# Redesigning a minibinder against a GNAT family acetyltransferase

The target was a GNAT family acetyltransferase from Stappiaceae, or possibly one domain of it. The site combined helices, strands and loops, with a mixture of aromatic, aliphatic and charged side chains. All structures and outcomes below were computed, and none has been verified by experiment.

Target sequence: MPFTVNRANSIDCYEIAALLRRSIIELCTADHDGDPEKYEPWIANKTPDWVEKWIEGQGRVVAARDMQKVIGVAMASPDGEVLLNYVLPEARFTGVSKAMMRALEDYVRDNGRSEIRLKSTVTAARFYRSLGYVESDDKLTGMDVDGLWLKKALN

Starting binder, 64 residues: DRYRDRRRRIAEFFERQLLQAERNGFSPEEIRALARAFYYFLVYGDFPYIDKKGNFYLLFFVHA

In silico complex, binder last:
Amino acid sequence: MPFTVNRANSIDCYEIAALLRRSIIELCTADHDGDPEKYEPWIANKTPDWVEKWIEGQGRVVAARDMQKVIGVAMASPDGEVLLNYVLPEARFTGVSKAMMRALEDYVRDNGRSEIRLKSTVTAARFYRSLGYVESDDKLTGMDVDGLWLKKALN
Amino acid sequence: DRYRDRRRRIAEFFERQLLQAERNGFSPEEIRALARAFYYFLVYGDFPYIDKKGNFYLLFFVHA
Repeated sequence: MPFTVNRANSIDCYEIAALLRRSIIELCTADHDGDPEKYEPWIANKTPDWVEKWIEGQGRVVAARDMQKVIGVAMASPDGEVLLNYVLPEARFTGVSKAMMRALEDYVRDNGRSEIRLKSTVTAARFYRSLGYVESDDKLTGMDVDGLWLKKALN
Repeated sequence: DRYRDRRRRIAEFFERQLLQAERNGFSPEEIRALARAFYYFLVYGDFPYIDKKGNFYLLFFVHA
């Protein structure tokens, strides 16, 4: 399937928010067990208003598109943390997530950072390791044990 | 608005935790983690889950 990866446009904020909510609920069941008490906090900020703020704010939001349809979204902070990488369920295993990560790594490198970091879902850890990410002990107080902090050197 | 009220209460929680952190014996690492969590809440809207014991969990995960 052909697709493009470009900076997200705030005009797409409703489509992007819907993608994020659907991907979290449907694809991350290993992390939340389909339990609304677990996934509702996770999707609470996946709203059009917040998506618009992320796109217009500091950092980088990219979207993958098949024609005009948004099929993936990813985001990195200017200091090198990846905060989103999600695809539509039907866009899995198409190279979309890898292409978005490449775009974010280029951004973080161009922003003068030598390292990129992320907190992976349980399911995605193998994917990030295949991209050269390794375990990191960089975690926040109070973080639960679900998921895995990973990092990659940028040259 | 219920969303706006929740945001205000969470902000007050973080401010209180940071003001009391040294008094409550938090390490410098724990104080930095609290400040980082509050920064993510303010800038990216991350809504931490706070359990009944007062522990909090940041919820930005990446999938693929």

The starting binder could not be placed reliably on the target, and it served as the first running best.

## Step 1

The binder received lysine in place of Tyr44, in its second helix, and tryptophan in place of Phe47, in a loop. Neither original residue had dependable contacts. Following these replacements, predicted binding to the target was reduced, and both were dropped. The placement stayed uncertain, so no contact explained the decline.

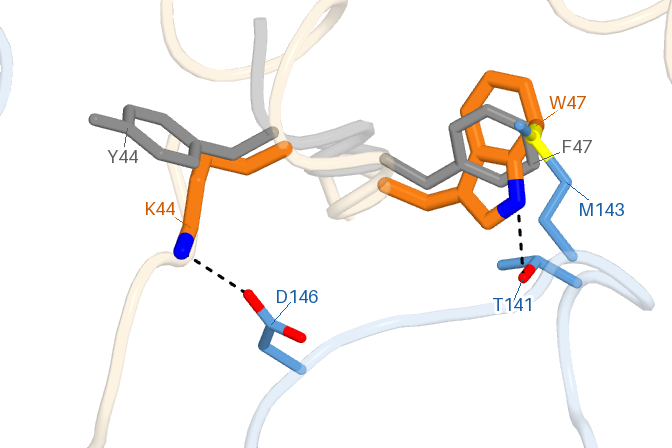
Lysine in place of Tyr44 and tryptophan in place of Phe47, with the old binder laid onto the new pose, showing old side chains in gray, new ones in orange and target Thr141, Met143 and Asp146 in blue. Throughout, dashed lines are the polar contacts of just the one model drawn; some don't hold up in repeat predictions, and the text doesn't count them.

## Step 2

Leucine in place of Phe47 was paired with tryptophan in place of Val62, in the binder's C-terminal loop. Neither position had a known partner yet. With this pair, the binder was predicted to bind about as before, and the running best stood. Leu47 grazed target Pro41 and Ala44, while Trp62 lay against target Trp42 and made a backbone hydrogen bond with target Tyr86. These contacts brought no evident net gain.

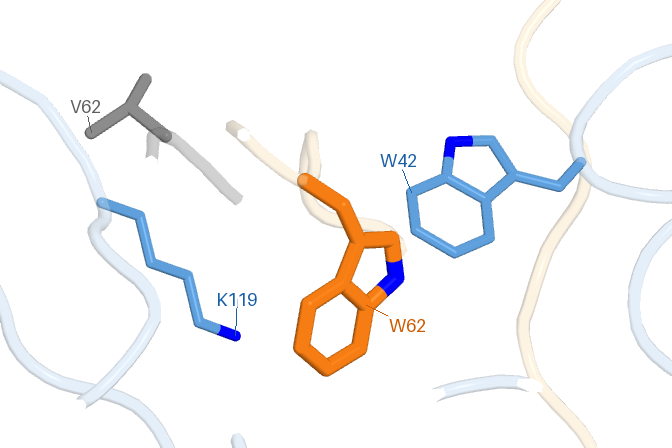
Tryptophan in place of Val62, with the old binder laid onto the new pose, and target Trp42 and Lys119.

## Step 3

The C-terminal loop, still without a settled position, took lysine in place of Phe61 and alanine in place of Val62. As a result, predicted affinity increased, and this design became the running best.

Lys61 formed a salt bridge with target Asp31, rested against target Trp42, Lys119 and Thr121, and made a backbone hydrogen bond with target Tyr86. Ala62 nestled against target Leu118 and Tyr128, pairing its backbone with those of target Lys119 and Thr121. Lysine's hydrocarbon stem and charged tip plausibly suited the mixed surroundings, and a small neighbor may have let the backbones approach. The two contributions could not be separated.

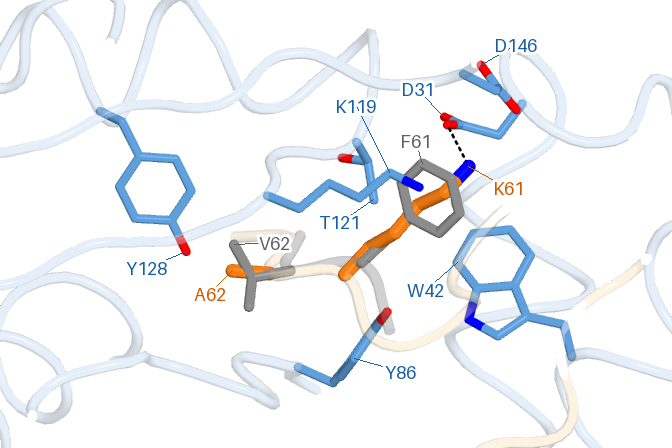
Lysine in place of Phe61 and alanine in place of Val62, with target Asp31, Trp42, Tyr86, Lys119, Thr121 and Tyr128.

## Step 4

Leucine in place of Phe47 returned, this time alone. The phenylalanine had only brushed target Pro41 and Ala44. Following the replacement, modelled binding was enhanced, and Leu47 joined the running best.

The leucine touched the same residues just as lightly. Elsewhere, binder Leu34 met target Met143 and binder Leu58 met target Trp149, while binder Tyr3 lost its hydrogen bond to target Trp50. The benefit was probably indirect, perhaps a small change in how the binder sat.

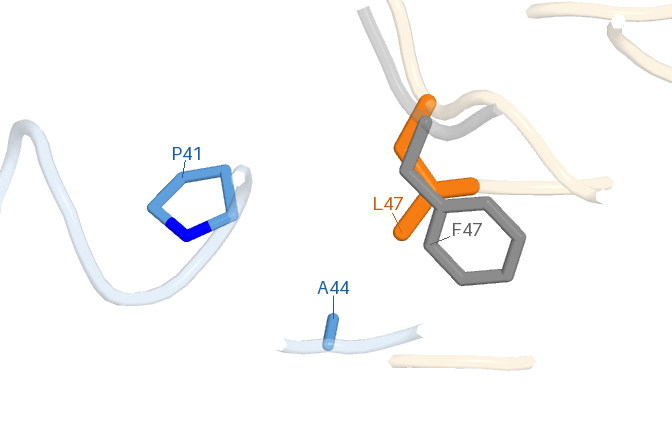
Leucine in place of Phe47, with target Pro41 and Ala44.

## Step 5

This step put isoleucine in place of Arg6, in the binder's first helix, and tyrosine in place of Phe56, in its second strand. Arg6 had leaned on target Pro41, and Phe56 on target Met143. With these replacements, the binder was expected to bind far less avidly, and neither was kept.

Tyr56 retained target Met143, added target Asp144 and paired backbones with target Val145, but Ile6 made no lasting contact. Losing the reach to target Pro41 was a plausible cause, though not an isolated one.

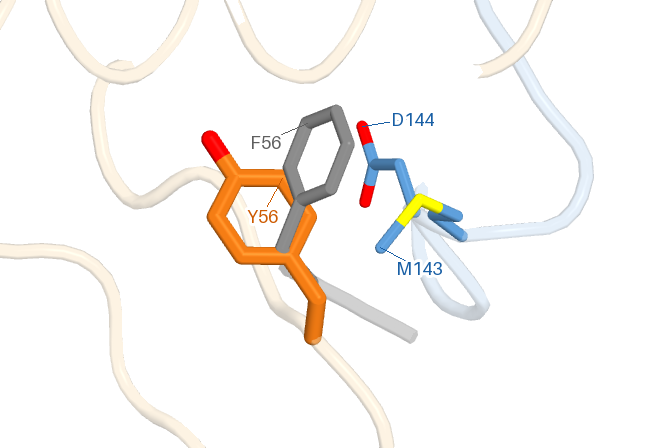
Tyrosine in place of Phe56, with target Met143 and Asp144.

## Step 6

Glutamate in place of Val43, in the second helix, came with phenylalanine in place of Lys61. Val43 had skimmed target Trp50 and Trp54, and Lys61 had held the salt bridge to target Asp31. As a result of the pair, computed affinity decreased sharply, and the running best stood.

The binder no longer settled in a reliable position. Phenylalanine could not form the salt bridge, and glutamate brought charge toward an aromatic patch. Either could have been responsible.

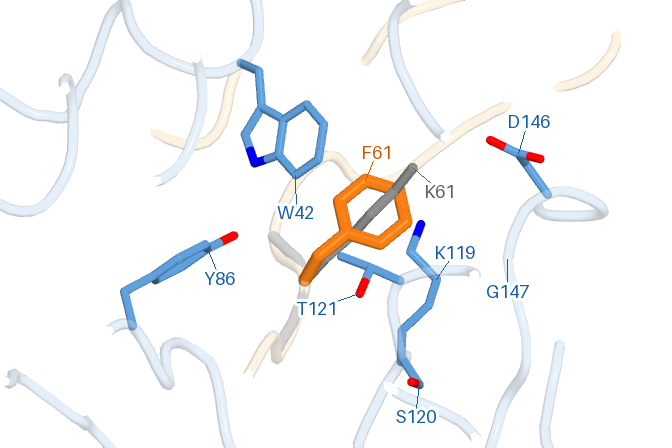
Phenylalanine in place of Lys61, with target Trp42, Tyr86, Lys119, Thr121 and Asp146.

## Step 7

The binder took lysine in place of Arg7, in the first helix, and aspartate in place of Arg36, in the second. Arg7 had lightly met target Trp50. Arg36 had formed salt bridges with target Asp79 and Glu81, despite lying near the positive target Arg117. Following these replacements, predicted binding was greatly reduced, and both were discarded.

The complex became too uncertain to read. An acid facing the target's carboxylates would probably be repelled, making position 36 the likelier culprit.

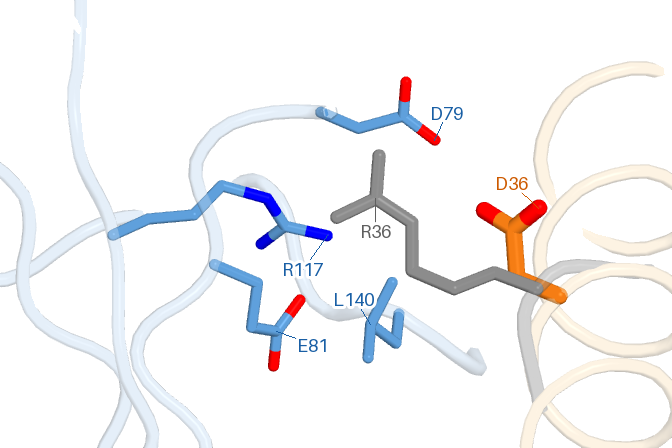
Aspartate in place of Arg36, with target Asp79, Glu81, Arg117 and Leu140.

## Step 8

Glutamate in place of Arg36 was combined with arginine in place of Lys61. The old residues had paired with target Asp79 and Glu81, and with target Asp31, respectively. With this combination, the binder was predicted to bind much less avidly, and it was set aside.

No dependable placement emerged. Charge reversal at position 36 was again suspect. Arginine preserved the charge at 61, though its broader tip may have fitted poorly.

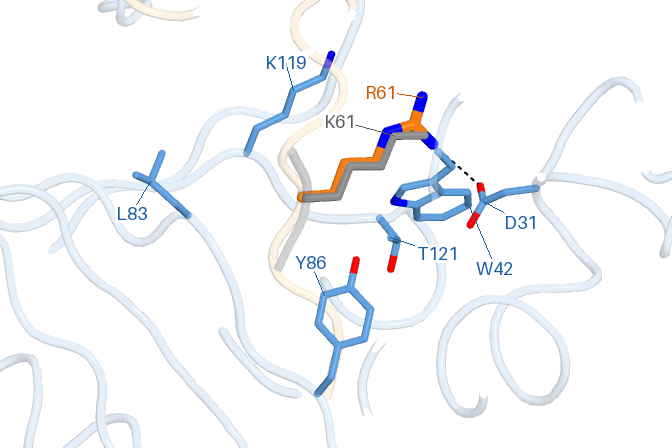
Arginine in place of Lys61, with target Asp31, Trp42, Tyr86, Lys119 and Thr121.

## Step 9

The only replacement was methionine in place of Asn55, a second-strand residue with no persistent target partner. As a result, modelled affinity decreased, and Asn55 stayed. Met55 did reach target Gly142 and Val145, so the contacts did not explain the loss. The asparagine may have supported the binder's own local shape.

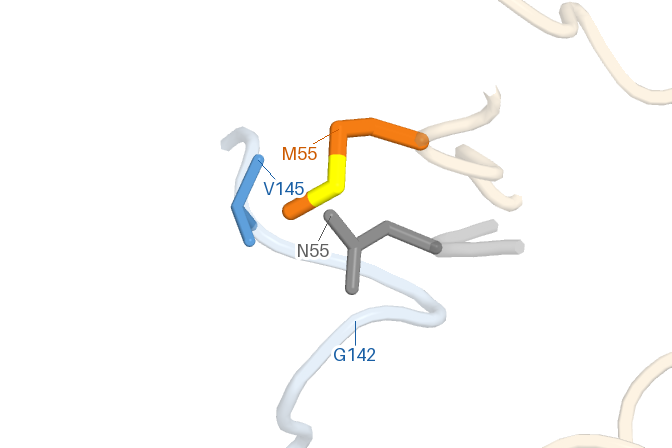
Methionine in place of Asn55, with target Gly142 and Val145.

## Step 10

Leucine in place of Tyr57, in the second strand, accompanied serine in place of Ala62. Tyr57 had covered target Val145 and Asp146, and Ala62 had sat against target Leu118 and Tyr128. Following this pair, computed binding was strongly reduced, and neither went forward.

The binder's position became doubtful. A hydroxyl may have been unwelcome in the largely nonpolar niche at 62, or position 57 may have needed its ring.

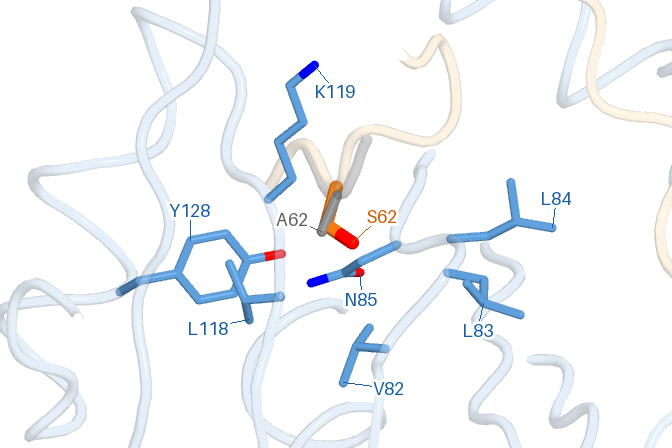
Serine in place of Ala62, with target Leu83, Leu84, Asn85, Leu118, Lys119 and Tyr128.

## Step 11

The second helix received serine in place of Arg36 and leucine in place of Tyr39. Arg36 had bridged to target Asp79 and Glu81, whereas Tyr39 had no regular partner. With these replacements, the binder was expected to bind less avidly, and the running best was retained.

Neither new residue engaged the target steadily, although binder Phe56 gained backbone pairing with target Val145. The milder decline than in steps 7 and 8 fitted the idea that removing the positive charge cost less than reversing it, though each step carried a second replacement.

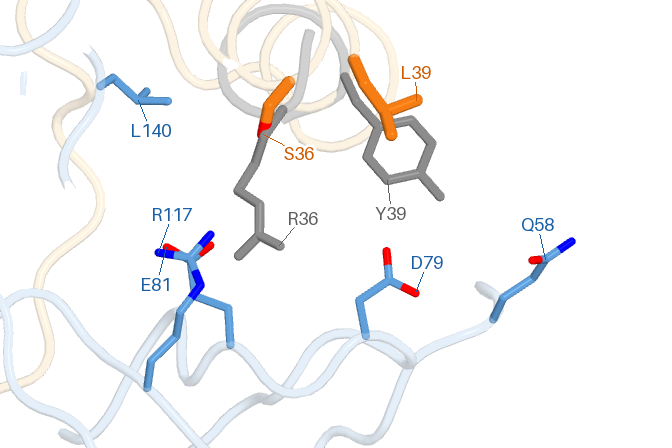
Serine in place of Arg36 and leucine in place of Tyr39, with target Gln58, Asp79, Glu81 and Arg117.

## Step 12

This step introduced lysine in place of Tyr44 and lysine in place of Leu59, in the C-terminal loop. Tyr44 had lain against target Trp54, Met75, Ser77 and Leu83, with backbone hydrogen bonds to target Asn45 and Trp54. Leu59 had rested on target Pro41 and Trp42. As a result of the two lysines, predicted affinity fell steeply, and both were rejected.

The complex lost its defined arrangement. Both charges faced mostly hydrophobic surfaces, where shedding their water would probably be costly.

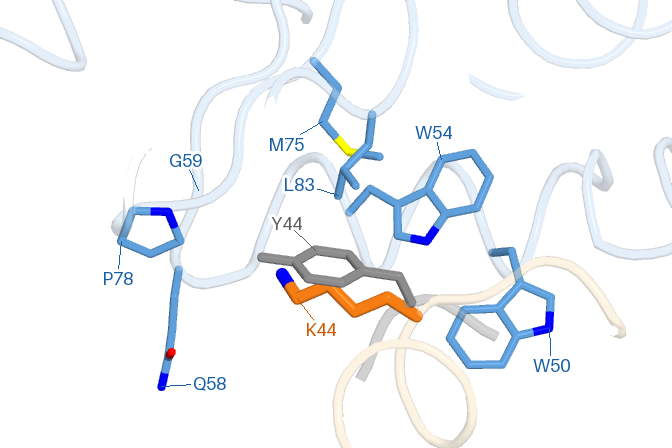
Lysine in place of Tyr44, with the variant laid onto the earlier design's pose, and target Trp50, Trp54, Met75 and Leu83.

## Step 13

Histidine in place of Glu30, in the second helix, was joined by leucine in place of His63, near the C-terminus. Glu30 had touched target Met143. His63 had contacted target Leu27, Cys28, Tyr86, Thr121 and Thr123, with hydrogen bonds to target Asn85, Thr121 and Tyr128. Following these replacements, modelled binding was reduced, and neither was kept.

His30 still touched target Met143, and binder Tyr3 regained its bond to target Trp50. Leu63 preserved most of the packing but lost target Thr123, the hydrogen bond to target Thr121 and part of the bonding to target Asn85. That niche seemed to reward a polar ring over nonpolar bulk alone.

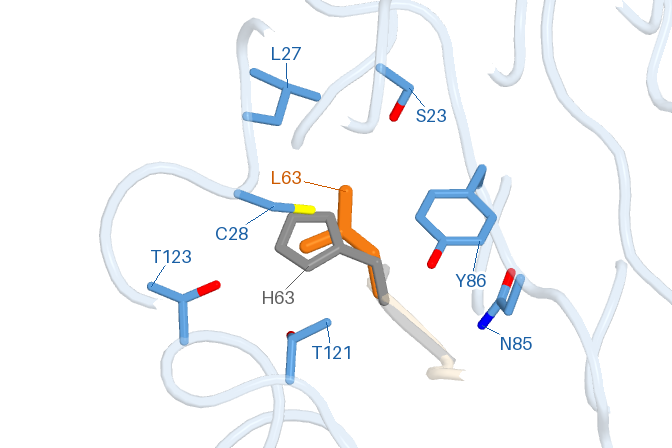
Leucine in place of His63, with target Leu27, Cys28, Asn85, Tyr86, Thr121 and Thr123.

## Step 14

The binder received histidine in place of Arg6 and tryptophan in place of Tyr57. The arginine had met target Pro41, and the tyrosine target Val145 and Asp146. With this pair, the binder was predicted to bind less avidly, and the running best stood.

Trp57 kept the tyrosine's partners, and binder Lys61 added a salt bridge to target Asp146. His6, like Ile6 earlier, failed to hold target Pro41, which may have outweighed that gain.

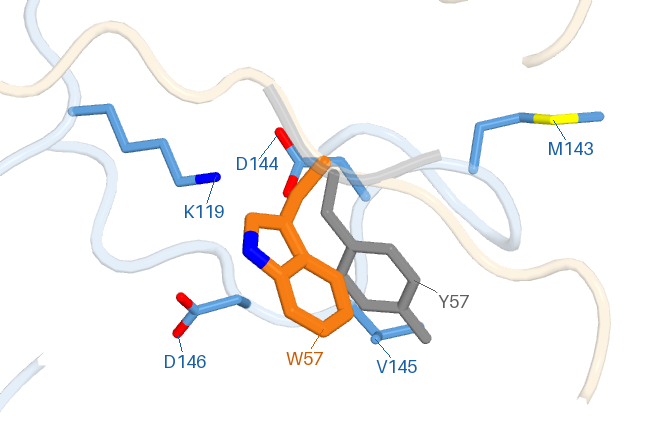
Tryptophan in place of Tyr57, with target Met143, Asp144, Val145 and Asp146.

## Step 15

Phenylalanine in place of Tyr57 came with methionine in place of Phe60, in the C-terminal loop. Tyr57 had covered target Val145 and Asp146, and Phe60 had pressed against target Trp54, Met75, Leu83 and Leu84. As a result of these replacements, computed affinity increased greatly, and both entered the running best.

Phe57 now lay on target Asp144, and binder Phe56 paired its backbone with target Gly142. Met60 kept target Trp54, Leu83 and Leu84 but not Met75, and binder Leu34 left target Met143. Flexible methionine may have fitted the hydrophobic patch more comfortably, while the strand may have found a better seat along the target loop. Neither replacement was tested alone.

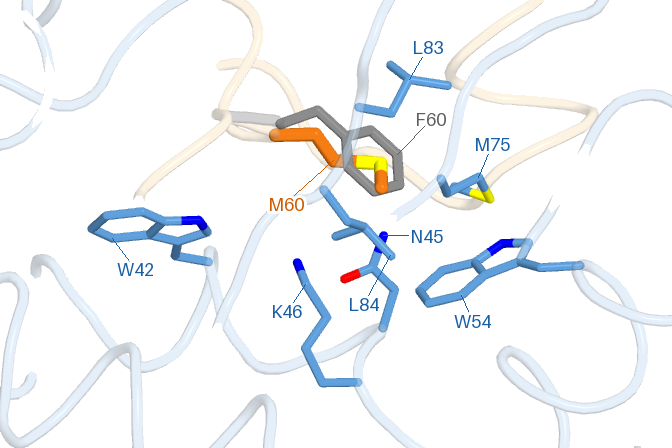
Methionine in place of Phe60, with target Trp42, Trp54, Met75, Leu83 and Leu84.

## Step 16

Tryptophan in place of Arg6 was paired with alanine in place of Arg32, in the second helix. Arg6 had leaned on target Pro41, while Arg32 had no consistent contact. Following the pair, predicted binding was greatly reduced, and both were dropped.

Neither new side chain held the target. Binder Tyr3 lost target Pro41, and binder Phe56 lost its bond to target Gly142. Binder Phe57 slid from target Asp144 to Val145 and Asp146, and binder Asn55 met target Val145. The binder appeared to have shifted on the site.

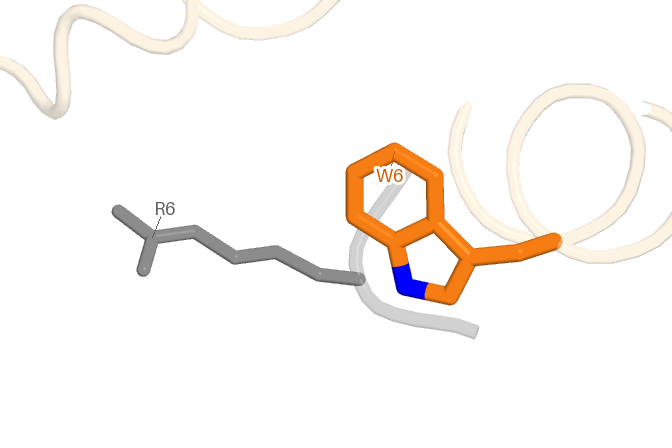
Tryptophan in place of Arg6, with the old binder laid onto the new pose and no target residue near enough to draw.

## Step 17

The second strand took glutamine in place of Phe56 and arginine in place of Phe57. Phe56 had bonded through its backbone to target Gly142, and Phe57 had rested on target Asp144. With these replacements, the binder was expected to bind far less avidly, and both phenylalanines stayed.

The binder could no longer be positioned with confidence, despite arginine's potential to pair with nearby target aspartates. The rings may have stabilized the strand as well as its seating.

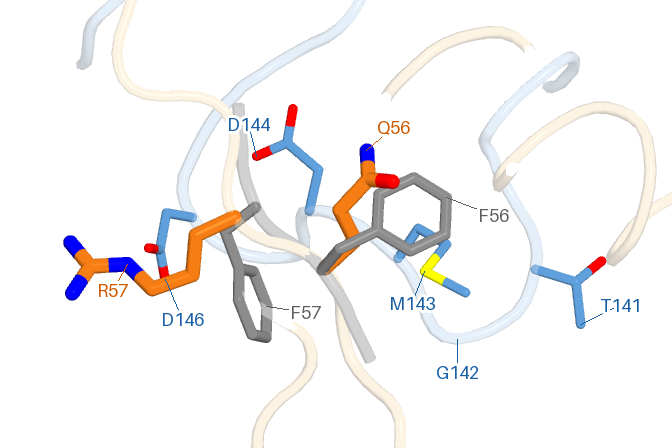
Glutamine in place of Phe56 and arginine in place of Phe57, with target Gly142, Met143, Asp144 and Asp146.

## Step 18

Tryptophan in place of Arg6, the residue lying against target Pro41, was tested alone. As a result, modelled affinity decreased sharply, and Arg6 was retained.

Trp6 found no stable partner. Binder Tyr3 again lost target Pro41, binder Phe56 lost its bond to target Gly142, and binder Phe57 picked up target Asp146. This replacement was therefore enough to cause a large loss without the alanine of step 16. Since isoleucine and histidine had also missed target Pro41, arginine's long, flexible reach probably mattered.

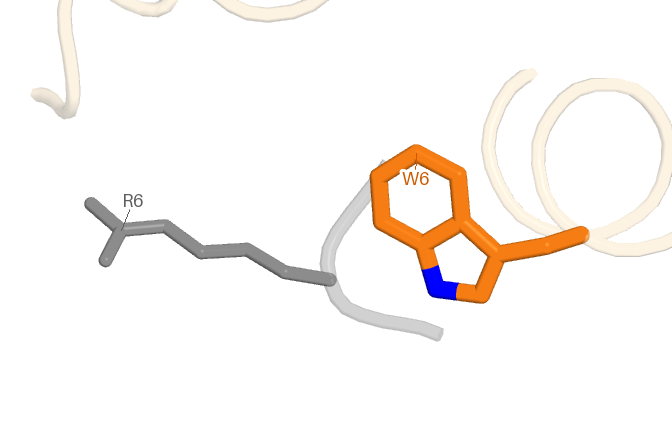
Tryptophan alone in place of Arg6, with the old binder laid onto the new pose and no target residue within drawing range.

## The final design

The best design overall came from step 15 and carried Leu47, Phe57, Met60, Lys61 and Ala62. It was predicted to bind far better than the start, with a confidently modelled interface.

Final binder: DRYRDRRRRIAEFFERQLLQAERNGFSPEEIRALARAFYYFLVYGDLPYIDKKGNFFLLMKAHA

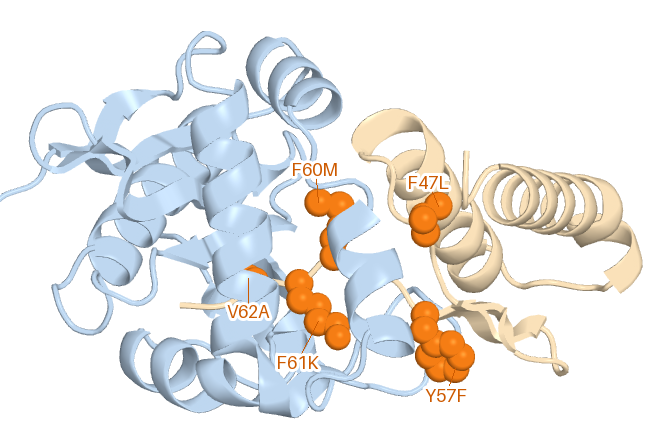
The whole final complex, with the target pale blue, the binder pale orange and side chains that differ from the start as orange spheres.

## What the predictions favored

The predictions favored a C-terminal loop that carried much of the interface through close packing and backbone hydrogen bonds. They preferred nonpolar binder Leu59 against target Pro41 and Trp42, flexible Met60 against target Trp54, Leu83 and Leu84, and Lys61 reaching target Asp31. Beyond these came a small, nonpolar Ala62 beside target Leu118 and Tyr128, and a hydrogen-bonding His63 at target Thr121.

Around that loop, they favored aromatic binder Tyr44 on the target's hydrophobic patch, positive Arg36 toward target Glu81, and phenylalanines at 56 and 57 along target Gly142 to Asp144. Single replacements supported arginine at 6, leucine at 47 and asparagine at 55, while the other preferences rested on paired changes.

The predictions argued against acids at binder position 36, charges at 43, 44 or 59, polar side chains replacing the strand's rings, and tryptophan or shorter residues at 6. An added contact did not by itself mean stronger predicted binding.